# Side-chain replacements in a minibinder against the bacterial ATP synthase epsilon chain

The target is the bacterial ATP synthase epsilon chain.

Target sequence: MTKSLFFNFIISSITMHFTLVSISRKALEFTDIEWVTIPTRDGEITILLNHEPLITALVPGILIVRADSKDTSYAIGGGVAEITAENVIVTADMVEDGTSLDIDAIRAKKEEAQKLLEEYKNRGESMDMETYVELEQQFLKESAKEQLSIG

Starting binder sequence: DILERLRARFGPLELIAREGNVRAYASRRPDGTYRVLVMIRPRAVLHKPPGYSRARAEELAAELVRRYAAR

A model of the two together, with the target as the first chain:
């Protein structure tokens, strides 16, 4: 076996594949990526190649994938990332690429969610945890879309 | 390789916590606050915005290395 064939086999076995899945659009597939950055409650995690499994919950925020020396950003909702040695699969309840975002609608929804959170707190009522989580998630999703739109 | 890239981007890194194969580093900023970086896997880095005191960075680093070593 020539050195070239052996080298190509070794290089192929170290590439990383990335799949981004949501209900809102077709799955996005990236082969041979350099890295991906995902938003988690603990912070941003950048993955280049992982030899040990990791499953982590995602918070709404910005996902960045680098391939061919170019960064591509997405606004994502909450979800799960499953990381293995050569694969990263992100499943999120929203994926937006910024091409059809209406910044005025986004800011209105963000403001509405923030207002509802403040009203809930100010009334002194015991807040239902499910309702609080939903409002917080909506605020974070709109904030991520806003960040993607402005740049 | 990753540590070299992190040092080039954030300057000197000080190891401040570890558990198993998980290592946490601190990068000191000119204003005296710290950024925490955690190598949770050989090629995966968790990073947080800067602004922590030294004591808070150490507490956070210890918590994160325990959490990710158990995963």
């Amino acid at each position: 076996m020539t050195k070239s064939l052996f080298f190509n086999f070794i290089i192929s076995s170290i590439t990383m594949h990335f799949t981004l899945v949501s209900i809102s659009r077709k799955a996005l597939e990236f082969t041979d990526i350099e890295w991906v950055t995902i938003p988690t409650r603990d912070g941003e995690i950048t993955i280049l190649l992982n030899h040990e499994p990791l499953i982590t919950a995602l918070v709404p925020g910005i996902l960045i994938v680098r391939a061919d020396s170019k960064d591509t950003s997405y606004a994502i909702g909450g979800g799960v990332a499953e990381i293995t040695a050569e694969n990263v699969i992100v499943t999120a309840d929203m994926v937006e690429d910024g091409t059809s975002l209406d910044i005025d609608a986004i800011r209105a929804k963000k403001e509405e969610a923030q207002k509802l959170l403040e009203e809930y707190k100010n009334r002194g009522e015991s807040m239902d945890m499910e309702t609080y989580v939903e409002l917080e998630q909506q605020f974070l999703k709109e904030s991520a879309k806003e960040q993607l739109s402005i740049g | 390789d990753i540590l070299e890239r992190l040092r080039a981007r954030f300057g000197p890194l000080e190891l401040i916590a570890r558990e198993g194969n998980v290592r946490a580093y601190a990068s000191r900023r000119p204003d005296g606050t710290y950024r925490v970086l955690v190598m949770i896997r050989p090629r995966a880095v968790l990073h947080k915005p800067p602004g922590y005191s030294r004591a808070r960075a150490e507490e956070l680093a210890a918590e994160l290395v325990r959490r990710y070593a158990a995963r």

All structures and binding outcomes here are computed predictions, not measurements.

## 1. Y68F

Y68F, in the binder's second helix, underperforms the starting design in silico. Y68 hydrogen-bonds to target D42, whereas the phenylalanine candidate cannot be placed confidently on the target. Only the hydroxyl is removed, which suggests that this bond helps anchor the helix. The starting sequence remains the working design.

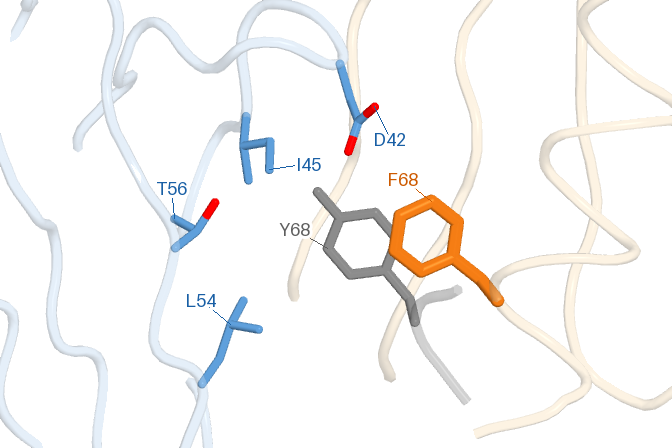
Y68F near target D42, I45 and L54, with the old side chain gray, the new one orange and target residues blue. Here and below, any dashes link polar atoms that lie close in one sampled model; a bond that most other predictions lack is treated as absent in the text.

## 2. I40V and L64Y

The pair I40V and L64Y is computed to be unfavorable. Binder I40, in strand 3, rests against target I45, and L64, in helix 2, against target D42. Valine may leave a gap and tyrosine may crowd the aspartate, but no reliable complex emerges, and the two effects cannot be separated.

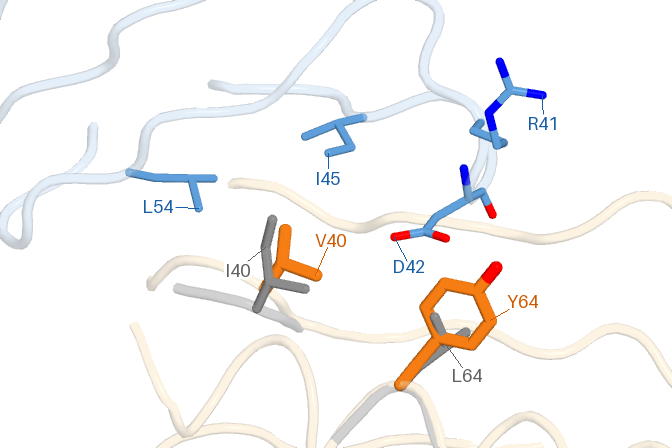
I40V and L64Y, laid onto the working design's pose, near target D42, I45 and L54.

## 3. R43F

Replacing binder loop residue R43 with phenylalanine gives a candidate that underperforms in silico. R43 forms a main-chain hydrogen bond with target L48 and lies against target L48 and L49; with F43, the binding mode is uncertain. Although these neighbors are hydrophobic, a rigid ring may fit them less well than arginine's long, flexible chain.

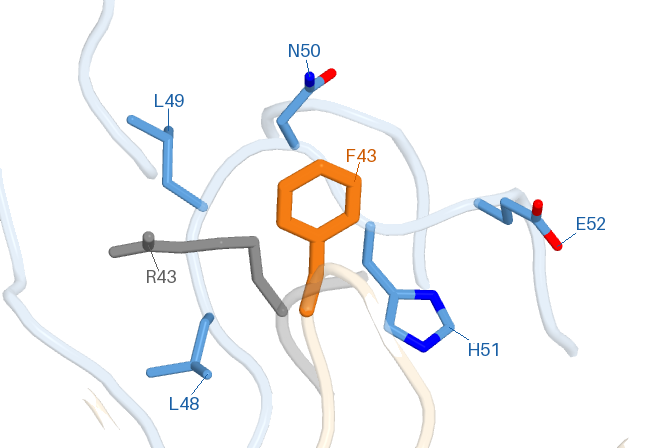
R43F beside the target loop from L48 to E52.

## 4. R43K, L46I and K48E

Together, R43K, L46I and K48E are computed to be unfavorable. Binder R43 meets target L48 and L49, while in strand 4, L46 covers target D42, G43 and I45, and K48 hydrogen-bonds to the target D42 backbone. The candidate has no dependable placement. Repulsion between the new glutamate and target D42 is plausible, but any of the replacements could contribute.

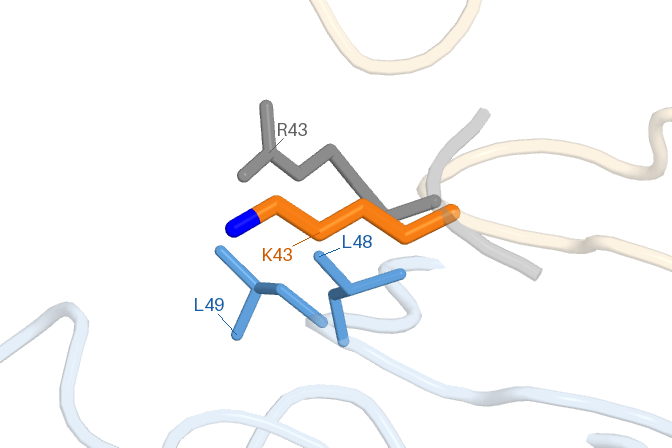
R43K, superposed on the working design's pose, beside target L48 and L49.

## 5. R43M and R71T

The candidate carrying R43M and R71T underperforms in silico. Binder R71, at the C terminus, has no consistent target contact, so suspicion falls on R43 and its fit against target L48 and L49. Methionine keeps flexibility but lacks arginine's polar tip. The modelled complex is too uncertain to confirm this reading, and the working design is unchanged.

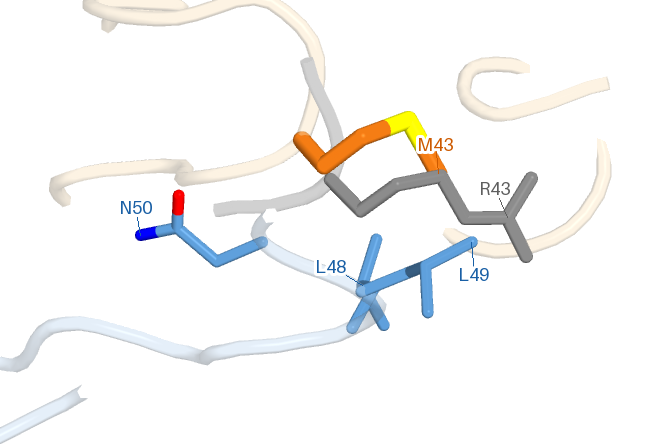
R43M near target L48, L49 and N50.

## 6. V45F

V45F, in binder strand 4, outperforms the working design in silico by a wide margin. V45 pairs with target T46 through a backbone hydrogen bond; F45 keeps that bond and also packs against the threonine. The larger ring probably buries more surface across the paired strands, outweighing the loss of packing between binder H47 and target E44. F45 is carried forward.

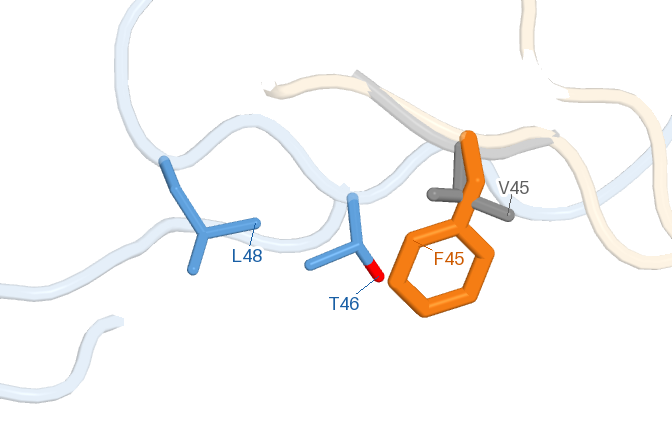
V45F with target T46 and L48.

## 7. R5L, R43I and P49Y

Combining R5L, R43I and P49Y is computed to be strongly unfavorable. Binder R5, in helix 1, only grazes target L48, as loop residue P49 does target E44. Binder R43, by contrast, makes both packing and backbone hydrogen bonds with target L48 and L49. A β-branched isoleucine might distort that arrangement, although the cause stays open without a credible complex.

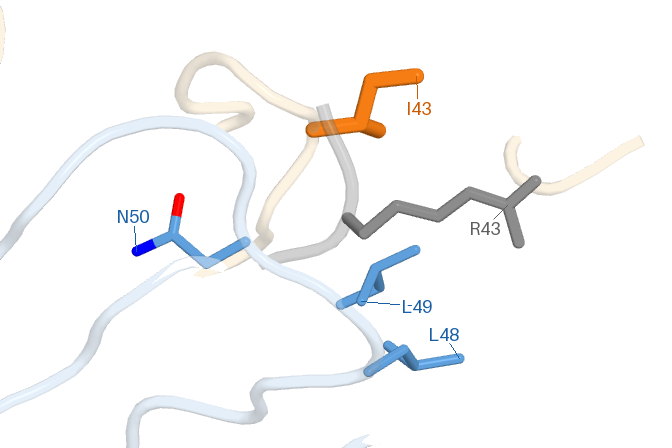
R43I, overlaid on the working design's pose, near target L48, L49 and N50.

## 8. R67I

R67I, in binder helix 2, underperforms severely in silico. R67 lies against target D42 and forms a salt bridge with it, while the isoleucine candidate finds no well-defined position. Isoleucine offers neither charge nor side-chain hydrogen bonds, so the result suggests, as Y68F does, that this aspartate needs polar partners.

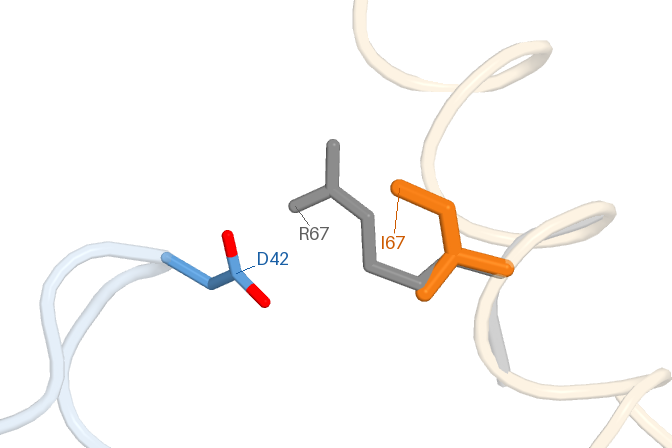
R67I, placed on the working design's pose, next to target D42.

## 9. F45L

On its own, F45L is computed to be highly unfavorable. Binder F45 combines a backbone bond with packing at target T46, and the prediction loses confidence once it becomes leucine. Since valine also ranks far below phenylalanine, the site appears to reward a broad, flat ring beyond hydrophobicity alone.

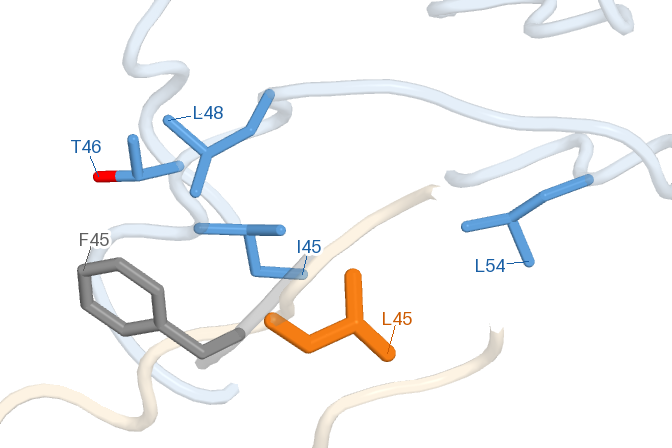
F45L among target I45, T46, L48 and L54.

## 10. R41F, F45L and L46F

With R41F, F45L and L46F, the binder greatly underperforms in silico. Binder R41, in strand 3, contacts target N50 and forms a salt bridge with target E52; F45 covers target T46, and L46 meets target D42, G43 and I45. The new contacts cannot be assigned. F45L alone is enough for a large loss, so little can be concluded about the new phenylalanines.

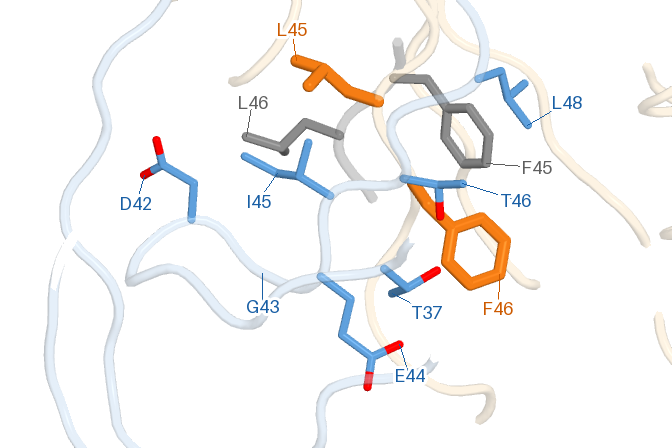
F45L and L46F along target residues D42 to T46.

## 11. P42K, H47Y and L64K

The set P42K, H47Y and L64K is computed to be markedly unfavorable. Binder H47, in strand 4, holds target E44 through backbone pairing and a further hydrogen bond, and L64 abuts target D42. Binder P42 makes no steady contact but may stiffen its loop. No trustworthy complex is available to distinguish lost contacts from a loosened loop.

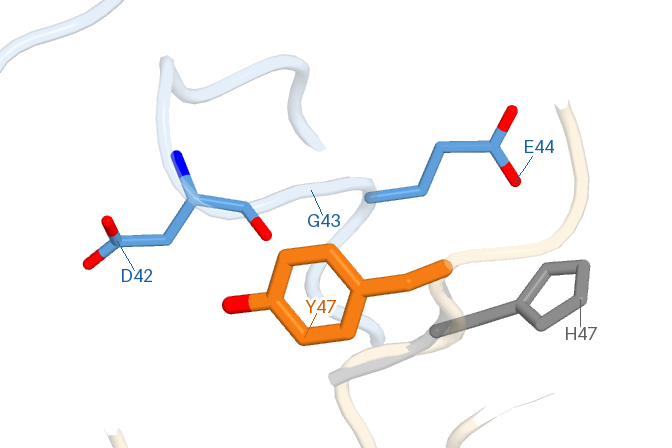
H47Y, laid onto the working design's pose, near target D42, G43 and E44.

## 12. R43K, F45Y and L64K

R43K, F45Y and L64K together underperform heavily in silico. The original residues contact target L48 and L49, T46, and D42, respectively; the candidate's placement is unresolved. The first two replacements look conservative, yet lysine offers fewer hydrogen-bond donors than arginine, and a tyrosine hydroxyl can be costly to bury. None of the three is tested alone.

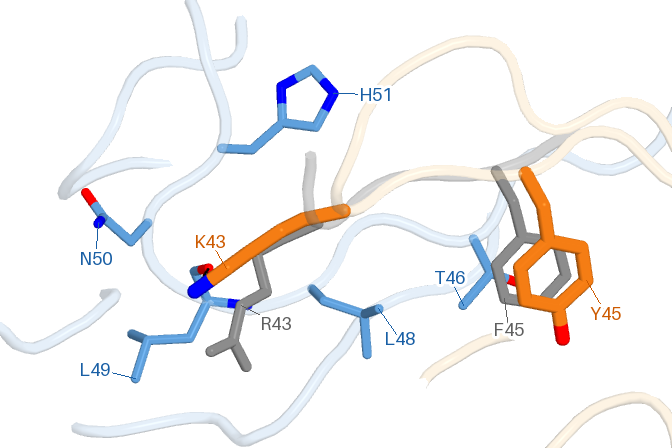
R43K and F45Y near target T46, L48 and L49.

## 13. I2M, R5F and R41Q

The combination of I2M, R5F and R41Q is computed to be favorable. In binder helix 1, I2 and R5 scarcely reach target L48, whereas M2 and F5 both pack against it, and F5 also meets target W35. Binder F45 gains contact with target L48 too. Q41 gives up the target N50 contact and E52 salt bridge for a hydrogen bond to the target P53 backbone.

The hydrophobic cluster around target L48 is a plausible source of the gain, although no replacement is isolated. All three enter the working design.

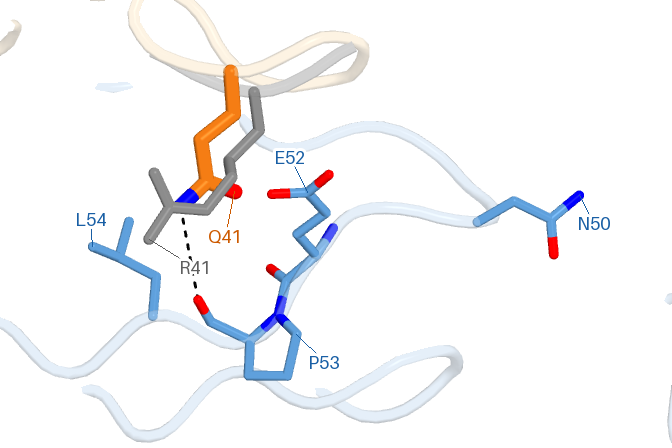
R41Q with target N50, E52, P53 and L54.

## 14. F45V and L46I

Pairing F45V with L46I underperforms in silico by a large margin. Binder F45 now spans target T46 and L48, and L46 lies over target D42, G43 and I45. The candidate yields no convincing binding mode. Removing the ring probably undoes its earlier benefit, leaving the role of L46I unclear.

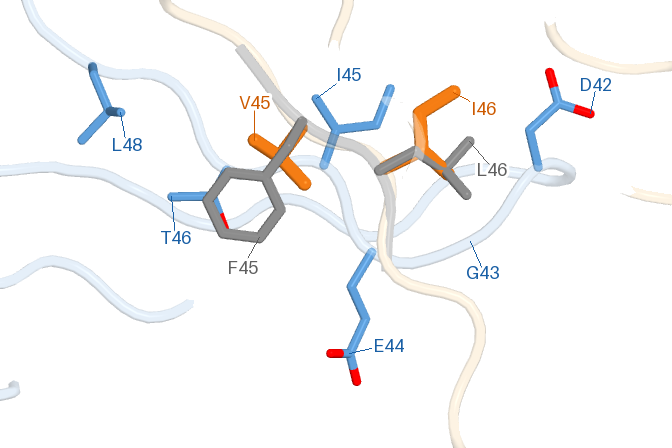
F45V and L46I near target D42, I45, T46 and L48.

## 15. R9Y and R43Y

R9Y with R43Y is computed to be very unfavorable. Binder R9, in helix 1, rests on target W35, while R43 bonds to the target L48 backbone and touches target L48, N50 and H51. Tyrosine may lack the reach or flexibility for these contacts, but the complex is too poorly defined to tell.

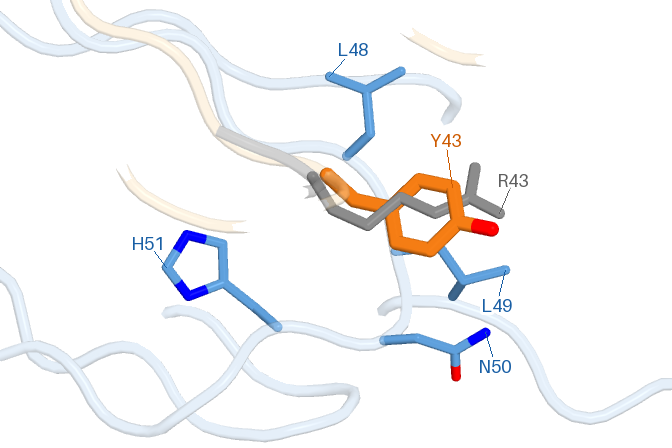
R43Y beside target residues L48 to H51.

## 16. Q41M and K48R

A candidate with Q41M and K48R outperforms the working design in silico. M41 exchanges glutamine's hydrogen bond to the target P53 backbone for packing against target N50, E52 and L54. R48 keeps the bond that K48 makes to the target D42 backbone. The altered contacts point toward methionine's flexible, nonpolar chain, though arginine may also contribute. Both replacements are retained.

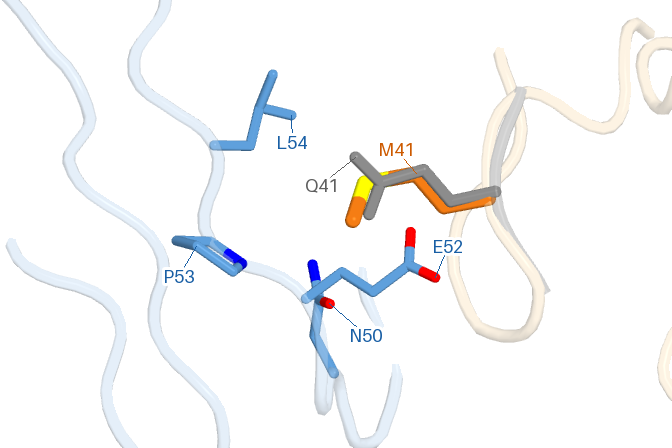
Q41M near target N50, E52, P53 and L54.

## 17. R9Y and R43A

The replacements R9Y and R43A are computed to be strongly unfavorable. Y9 fails to maintain R9's contact with target W35. A43 retains its backbone bond and packing with target L48 but loses arginine's packing and hydrogen bond at target L49. New packing of binder H47 against target E44 and a bond from binder R71 to the target I55 backbone apparently do not compensate.

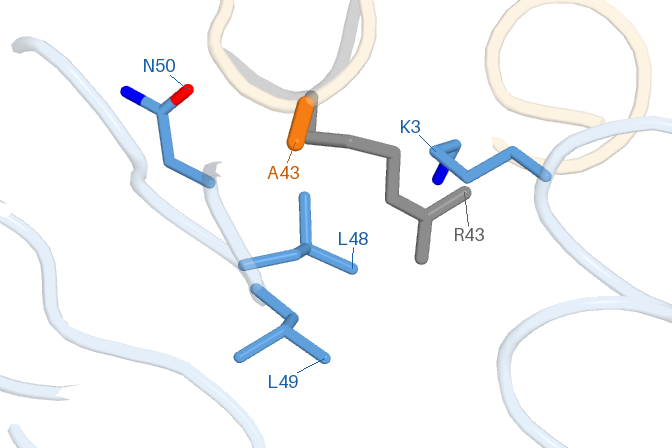
R43A with target L48, L49 and N50.

## 18. R9G

R9G alone substantially underperforms in silico. Glycine loses the contact with target W35, and binder R43 also stops packing against target L48. Arginine can lie across an indole ring and offer a cation–π interaction, which would be consistent with neither glycine nor tyrosine holding this contact. Glycine may additionally destabilize helix 1. The working design keeps R9.

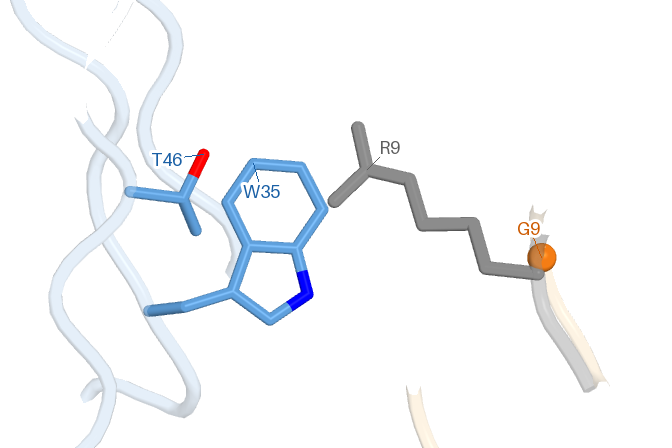
R9G near target W35 and T46.

## The final design and what the target favors

The best design is candidate 16, which carries I2M, R5F, R41M, V45F and K48R relative to the start. It far outperforms the starting design in silico, and its interface is predicted with confidence.

Final binder sequence: DMLEFLRARFGPLELIAREGNVRAYASRRPDGTYRVLVMIMPRAFLHRPPGYSRARAEELAAELVRRYAAR

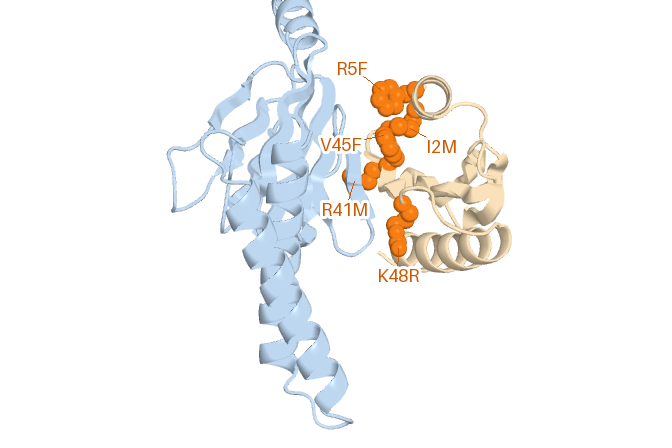
The final complex, with the target pale blue, the binder pale orange and side chains that differ from the start as orange spheres.

The predictions favor a binder that pairs its backbone with target E44, T46 and L48, here through binder H47, F45 and R43. Nonpolar side chains flank this pairing: binder I40 and L46 meet target I45, and A44 meets target I47. Phenylalanine at binder position 45 is the clearest single gain, and it joins M2 and F5 around target L48. Flexible methionine appears to suit binder position 41, beside target L54, although M2, F5 and M41 are supported only by combined replacements.

Around target D42, the models favor polar partners: a salt bridge from binder R67, a hydroxyl from Y68, and a donor to the target backbone at position 48, with L64 packed alongside. They also favor arginine at binder position 9, against target W35, and at position 43, against target L48 and L49.

The changes to avoid, on these predictions, are valine or leucine at binder position 45, removal of the polar groups at 67 or 68, and glycine at 9. Every candidate that replaces binder R43 also underperforms, so a hydrophobic patch on this target does not always call for a purely hydrophobic partner.